Editing an antibody against a PIN domain nuclease

The binder covers a largely helical surface of a PIN domain nuclease from Cytophagales, where aromatic side chains lie among many acidic ones. It is an antibody Fv, numbered sequentially along each chain. All structures and binding effects described here are computed predictions, and none has been measured.

Target sequence: MRFLLDTHTILWYFDEIGNLSEKTHEIIAKNEEECFVSIISLYEMAIKVNIKKLQLKNSIDEYKNGLIENGFTIIPIEIHHLKYYTHLPQNPTHKDPFDRLIISTAVVEGLKIISKDEKFNLYPDIVETVW

Starting design: VH: QVQLVQSGAEVKKPGASVKVSCKASGYSLRLSRISWVRQAPGQGLEWMGVIHPSGYALYAQKLQGRVTMTTDTSTSTAYMELRSLRSDDTAVYYCARRYGRYLDVWGQGTTVTVSS VL: DIQMTQSPSSLSASVGDRVTITCRASEDSPGGSSWYQQKPGKAPKLLIYALDTLQTGVPSRFSGSGSGTDFTLTISSLQPEDFATYYCQQPSYPWTFGQGTKLEIK

This is the structural model for those sequences.
Amino acid sequence: MRFLLDTHTILWYFDEIGNLSEKTHEIIAKNEEECFVSIISLYEMAIKVNIKKLQLKNSIDEYKNGLIENGFTIIPIEIHHLKYYTHLPQNPTHKDPFDRLIISTAVVEGLKIISKDEKFNLYPDIVETVW
Amino acid sequence: QVQLVQSGAEVKKPGASVKVSCKASGYSLRLSRISWVRQAPGQGLEWMGVIHPSGYALYAQKLQGRVTMTTDTSTSTAYMELRSLRSDDTAVYYCARRYGRYLDVWGQGTTVTVSS
Amino acid sequence: DIQMTQSPSSLSASVGDRVTITCRASEDSPGGSSWYQQKPGKAPKLLIYALDTLQTGVPSRFSGSGSGTDFTLTISSLQPEDFATYYCQQPSYPWTFGQGTKLEIK
């Protein structure tokens, strides 16, 4: 079983222990070789820090190194992720480009999304979300 | 230089508990995982479990219910507590930094002797 | 659980010999194998990770290989300091080690 973590799940895993469900902890701990992170999540963090919407406890480099040390694979943005994005159905209530690229990556790579964000439920025939 | 330094040897009676410490230096324990491995006299290595940055610990099934692994990031120290000790728990206990899927830095070991 | 079976359990060899230690997993190990060296009275030391990558500071006479269920550690020209016990390790939960191979230098 292969999983893609969203940006909040990454931050909660390292910094805010109480925000992860016990199920999510167990999934990550038992499937470390099968847990993935998109580089777009680190980009999202960088943008939010720059515009003062997020204060990180660690540098972006430290999060990258921590992800690798904890057995996560960081997926770069690939052309076939972008090609799928151009075909991703429009949703008037969900326009977030970070989330939509995460969805496109998950579809192309055959991954389930680990996220608490209910907006991923707007794509029920496209991705599976666990929490 | 990355180092893990463990607490000293312990002698315990059956039924007691032991808590071994593992102090990290030269890197941040906040974002890392620590595994514990033990080695009974004349025997091979036995994986005991791992403590994650989130505070979640995953244990070998054989030890489930008797072992607790924790960290204190303010002191950069990991702990392993083994309860209800038996004579076959006599071993050297190692902490080791988990990097990806392997153990790249090991503590010096802590000898725990359980004798009646 | 994936069991790791090392072969041989012990062996003696002369300085300069080529030594091969094998490890077989009871089922496919998609993460491959890592290898550790342990000298008497010392903690284990990582030699090889990710199947065939040498850890920093490990001499080039050590190499790893394998696929599926079969993994091999090779020492191309045995040195006196290579006297030790060698362990393979598979990285799927629960992690398991081989039983060890004790290498004695004649």

Initially, the heavy-chain loops do most of the touching. CDR-H1 reaches target F14, D15, N58, E62 and N70, CDR-H2 lies against target Y13 and the helix bearing H25 and A29, and CDR-H3 meets target E32, E33 and E69. Each variant is made from, and compared with, the incumbent, the best design so far.

1. With heavy-chain H52->K and L58->W and light-chain S92->Y, predicted affinity is far lower. In the incumbent, H52 hydrogen-bonds to target Y13 and E32, L58 rests against target A29 and K30, and S92 grazes target E33. The variant cannot be placed reliably, so its contacts are unknown. Crowding by the larger side chains is possible, but no single edit can be blamed.

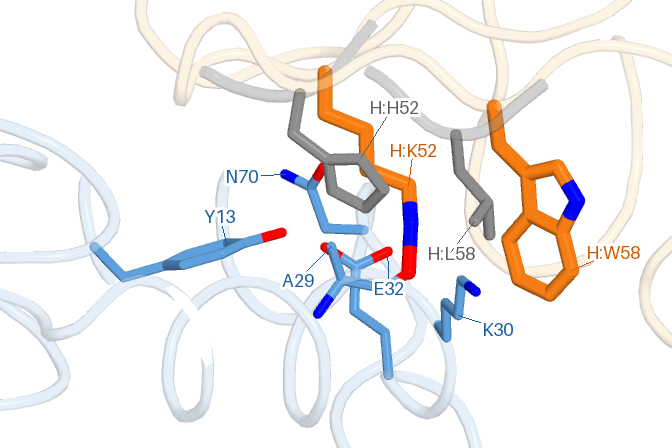
Heavy-chain H52->K and L58->W near target Y13, A29, K30 and E32, with old side chains gray, new ones orange and target residues blue. Throughout, dashed lines are the polar contacts of just the one model drawn; only those that persist from model to model count as bonds in the text.

2. Light-chain G31->T is predicted to be neutral. Threonine lies against target E33, which the CDR-L1 glycine only brushed. Elsewhere, heavy-chain R33 gains a hydrogen bond to target N70, while heavy-chain R30 loses its salt bridge to target D15. These shifts may offset each other, and the incumbent stays.

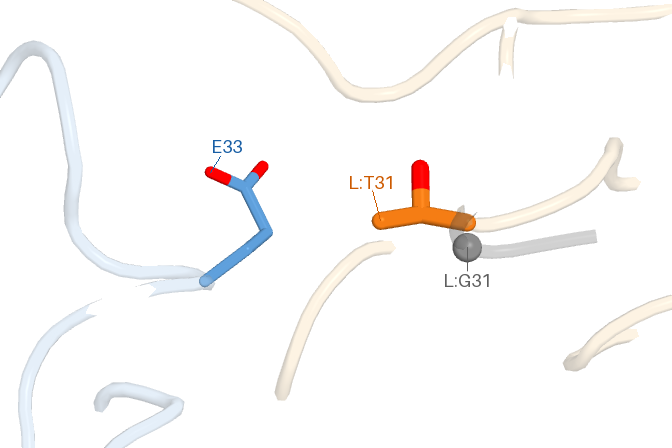
Light-chain G31->T beside target E33.

3. Heavy-chain Y56->H is predicted to diminish binding sharply. The CDR-H2 tyrosine lies across target H25, E26 and A29, and with histidine no dependable pose emerges. The smaller, more polar ring presumably covers this helical face less well.

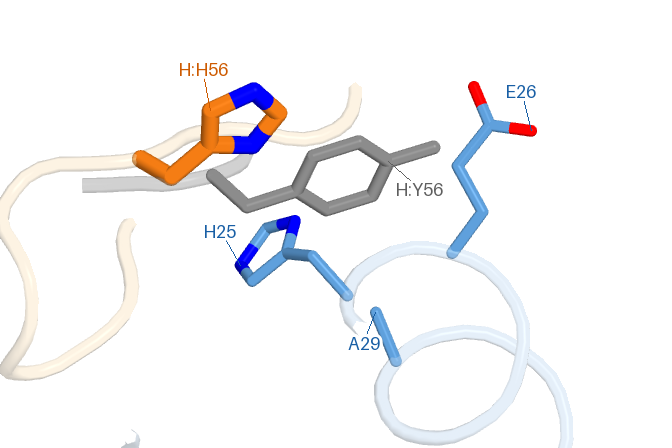
Heavy-chain Y56->H by target H25, E26 and A29.

4. Pairing heavy-chain Y56->M with L58->P makes the modelled interaction weaker. Both original residues lean on the target stretch from H25 to K30, and the variant's placement is uncertain. Methionine lacks tyrosine's flat ring and proline restricts the backbone, so either could be responsible.

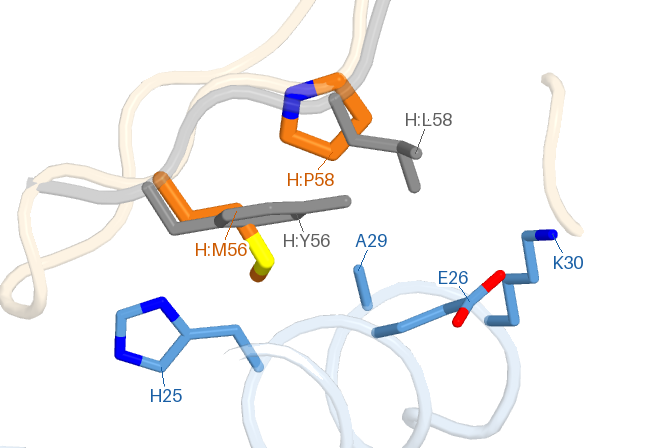
Heavy-chain Y56->M and L58->P along target H25, E26, A29 and K30.

5. Light-chain S92->A leaves predicted affinity essentially unchanged. The CDR-L3 serine hardly reaches target E33, and alanine makes no lasting contact. The hydroxyl seems to contribute little, and the incumbent is kept.

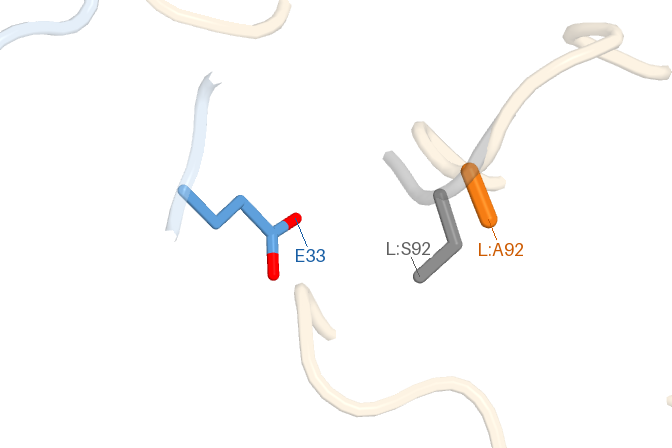
Light-chain S92->A near target E33.

6. Under heavy-chain R30->K and L58->F with light-chain P91->A, the modelled interface deteriorates severely. R30 had a salt bridge to target D15 and a hydrogen bond to target N58, L58 met target A29 and K30, and P91 skimmed target E33. Lysine preserves the charge with fewer hydrogen-bonding options, but without a trustworthy pose or separate edits, the cause stays open.

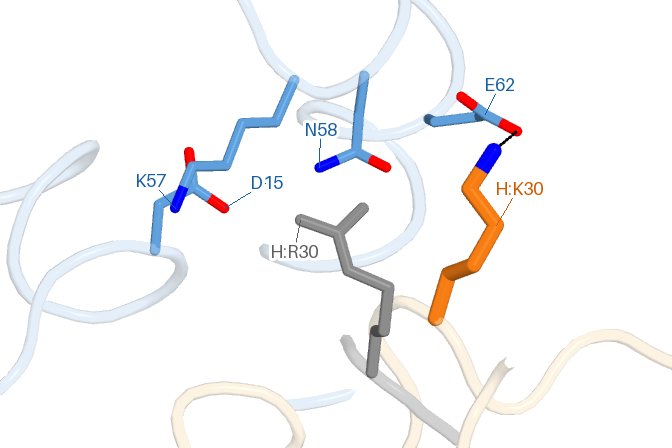
Heavy-chain R30->K among target D15, K57, N58 and E62.

7. On its own, heavy-chain R30->D is predicted to be strongly deleterious. The variant has no well-defined position on the target. An acid replaces the partner of target D15, so repulsion between like charges is a reasonable inference.

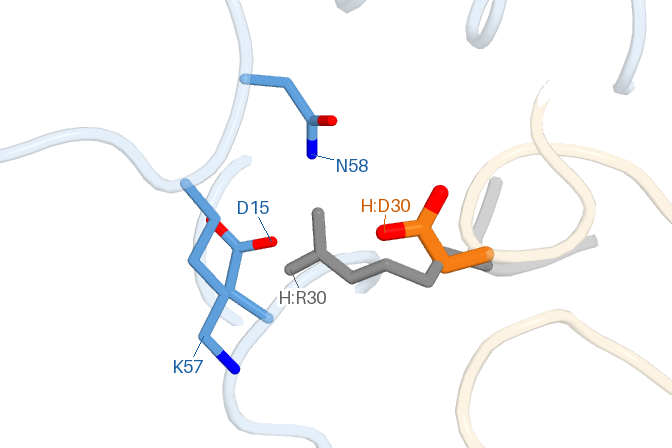
Heavy-chain R30->D near target D15, K57 and N58.

8. Heavy-chain S54->T and G100->N together leave the modelled interaction about as strong as before. Threonine trades serine's hydrogen bonds with target Y13 and H25 for packing against target F14 and I17. Asparagine keeps glycine's backbone bond to target E69 and adds a hydrogen bond to the backbone of target I68. Gains and losses may cancel, and neither edit is retained.

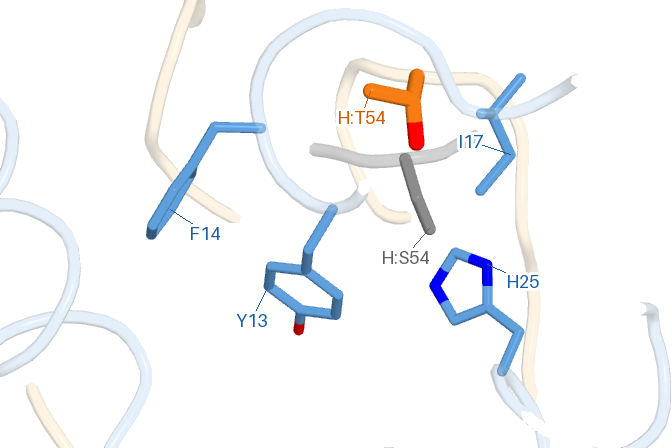
Heavy-chain S54->T among target Y13, F14, I17 and H25.

9. Predicted affinity is lower for heavy-chain R30->Y and G55->R with light-chain P30->F. Tyrosine cannot reproduce arginine's salt bridge to target D15, and the other edits put bulk where small residues only brushed target I17 and E33. The pose is too uncertain to show which change matters.

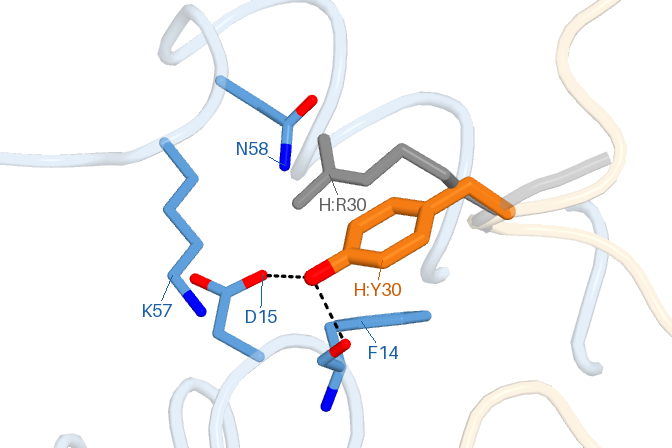
Heavy-chain R30->Y near target F14, D15, K57 and N58.

10. Heavy-chain G100->Q is predicted to boost binding greatly. This CDR-H3 position keeps its backbone hydrogen bond to target E69 and now also lays a side chain against it. Glutamine plausibly adds contact without bringing negative charge to an acidic patch. Other contacts shift too: heavy-chain R33 gains a hydrogen bond to target N70, and heavy-chain H52 loses one to target Y13. This variant becomes the incumbent.

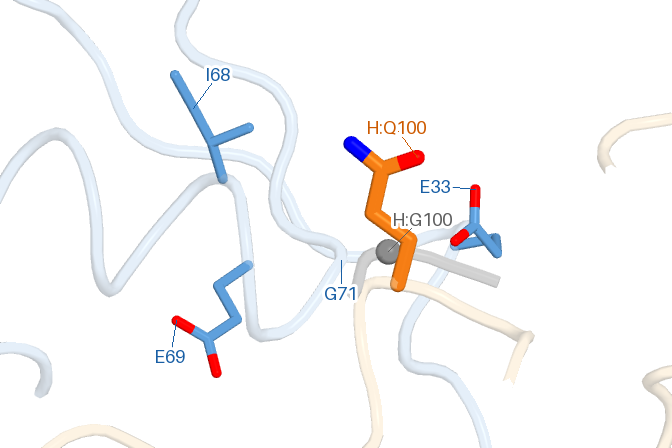
Heavy-chain G100->Q beside target E33, I68, E69 and G71.

11. The modelled interaction gets weaker with heavy-chain G55->I. Isoleucine presses against target I17, which glycine scarcely reached, but heavy-chain S54 loses its backbone bond to target Y13, and heavy-chain H52 no longer rests on that tyrosine. The branched side chain may disturb the CDR-H2 turn, costing more than the new hydrophobic contact repays.

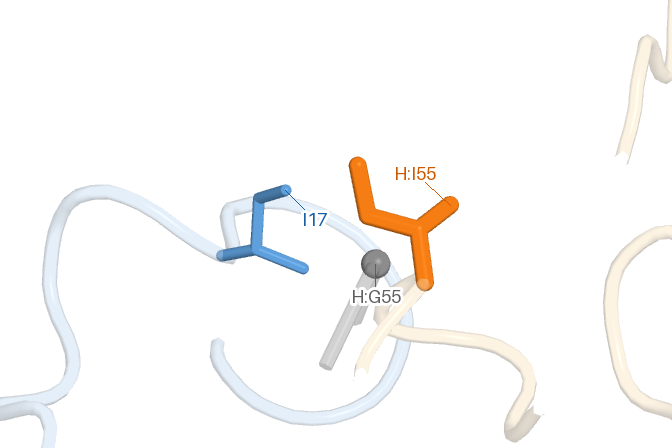
Heavy-chain G55->I next to target I17.

12. Combining heavy-chain S32->D, S54->D and Q100->Y gives much lower predicted affinity. In the incumbent, S32 and Q100 hydrogen-bond to target E69, and S54 to the backbone of target Y13. No reliable pose remains. An aspartate facing target E69 is a likely source of repulsion, although the other edits could contribute.

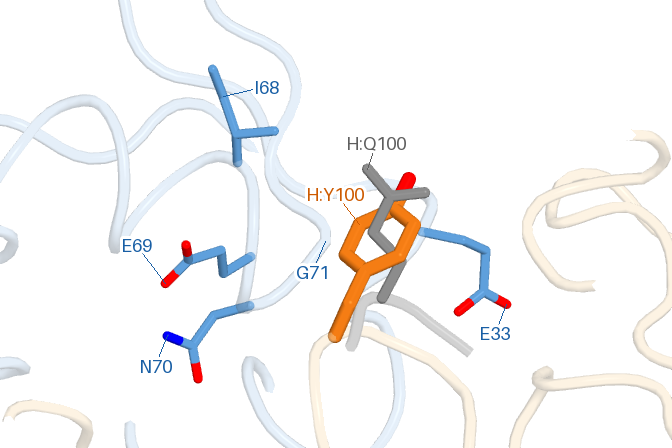
Heavy-chain Q100->Y near target E33, I68, E69, N70 and G71.

13. Heavy-chain S32->R with Y99->H is predicted to be deleterious. Arginine replaces serine's hydrogen bond to target E69 with a salt bridge and packing, while histidine keeps tyrosine's contact with that glutamate and adds a hydrogen bond. These favorable-looking contacts do not explain the result. The cost of shedding water from charged groups is one possibility.

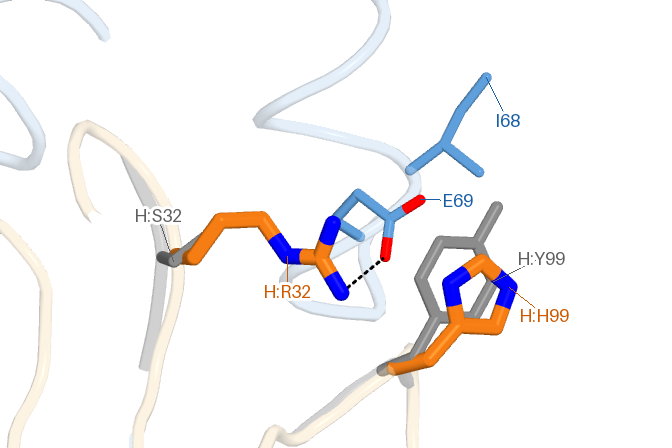
Heavy-chain S32->R and Y99->H around target I68 and E69.

14. With heavy-chain S28->L and light-chain S33->L, the modelled interface improves. Neither serine had a persistent target contact. Heavy-chain L28 now rests against target E62, perhaps covering its hydrocarbon stem, and heavy-chain P53 regains contact with target N70. Light-chain L33 stays clear of the target but could act indirectly, so the credit cannot be divided. Both edits enter the incumbent.

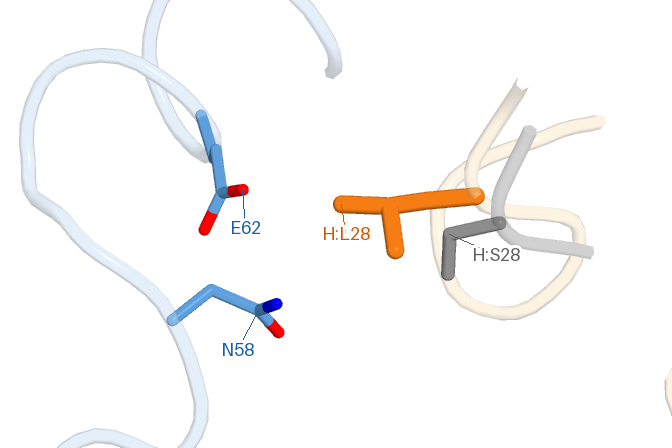
Heavy-chain S28->L near target N58 and E62.

15. Heavy-chain R30->S makes little difference to predicted affinity. Arginine here has a salt bridge to target D15 and hydrogen bonds to target F14, N58 and Y63, whereas serine merely grazes F14. Arginine also sits close to the positive target K57, which may offset those attractions. The earlier aspartate penalty may therefore reflect added negative charge more than lost arginine. The incumbent keeps R30.

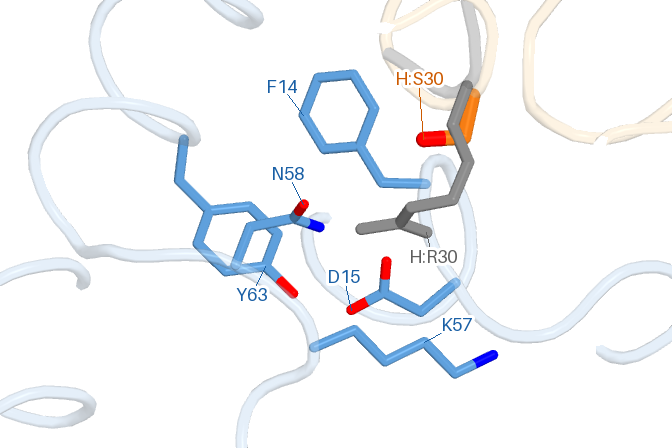
Heavy-chain R30->S among target F14, D15, K57, N58 and Y63.

16. Together, heavy-chain R33->H and R101->W make the modelled interaction much weaker. Histidine hydrogen-bonds to target Y13, E32 and N70, but lacks arginine's salt bridge to E32 and its bonds to the backbone of target E69 and N70. Tryptophan keeps contact with target E33 and adds G71, while heavy-chain L28 and L31 lose target E62. Removing two positive charges from this acidic surface probably hurts, though their shares are unknown.

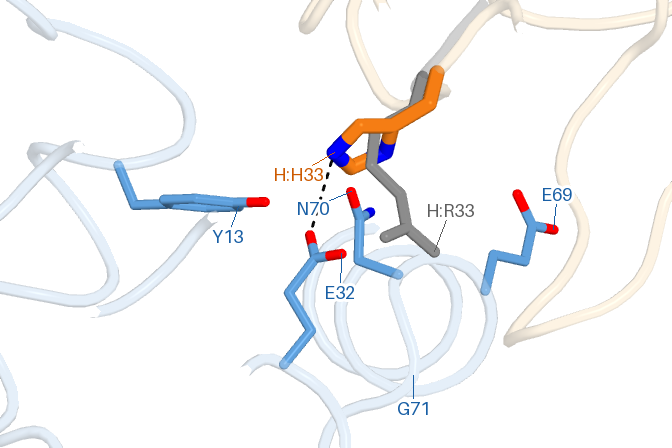
Heavy-chain R33->H among target Y13, E32, E69, N70 and G71.

17. Predicted affinity is higher with heavy-chain H52->Y and A57->T and light-chain Y93->S. Like histidine, Y52 lies against target Y13 and A29, but it hydrogen-bonds to target E32 instead of Y13. Position 57 has no stable target contact before or after, and light-chain position 93 and heavy-chain L58 both lose target K30. Tyrosine's reach to the carboxylate is a plausible explanation, but is not tested alone. All three edits are kept.

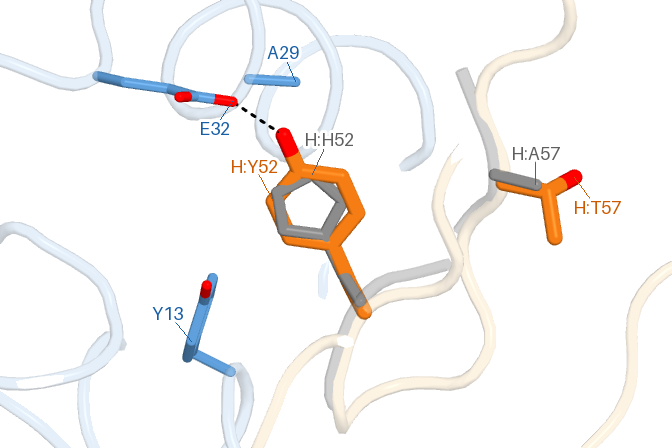
Heavy-chain H52->Y and A57->T near target Y13, A29 and E32.

Variant 17 is the best design overall, with a confidently modelled interface and far higher predicted affinity than the start. It carries heavy-chain S28->L, H52->Y, A57->T and G100->Q, and light-chain S33->L and Y93->S.

Final design: VH: QVQLVQSGAEVKKPGASVKVSCKASGYLLRLSRISWVRQAPGQGLEWMGVIYPSGYTLYAQKLQGRVTMTTDTSTSTAYMELRSLRSDDTAVYYCARRYQRYLDVWGQGTTVTVSS VL: DIQMTQSPSSLSASVGDRVTITCRASEDSPGGLSWYQQKPGKAPKLLIYALDTLQTGVPSRFSGSGSGTDFTLTISSLQPEDFATYYCQQPSSPWTFGQGTKLEIK

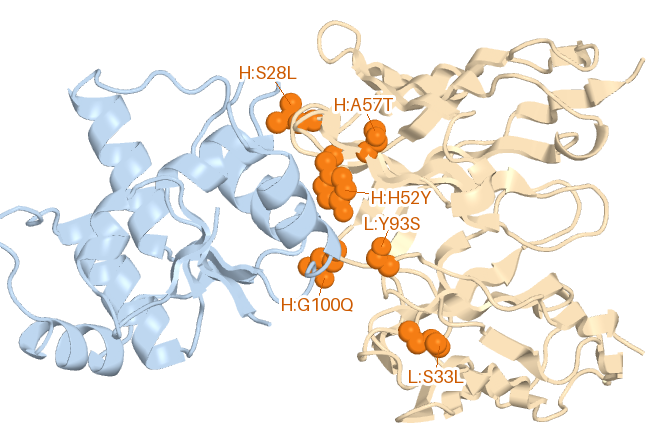
The whole final complex, with the target pale blue, the binder pale orange and side chains that differ from the start as orange spheres.

The predictions favor an interface carried by the heavy chain. Target E32 and E33 are met by heavy-chain R33, R98 and R101, and R33 also grips the backbone at target E69 and N70. Around target E69, the preference is for uncharged partners: heavy-chain S32, Y99 and especially Q100, the one edit with a large predicted gain by itself. Target Y13, F14, H25 and A29 suit the rings of heavy-chain Y52, P53 and Y56, while heavy-chain L28 and L31 provide nonpolar cover near target E62. Heavy-chain position 30 accepts arginine or serine, and small edits at light-chain positions 31 and 92 matter little.

The predictions argue against an acid at heavy-chain position 30, branched bulk at 55, histidine at 56, and removing R33 and R101 together. They also caution against counting on extra contacts, since even a new salt bridge can accompany weaker predicted binding.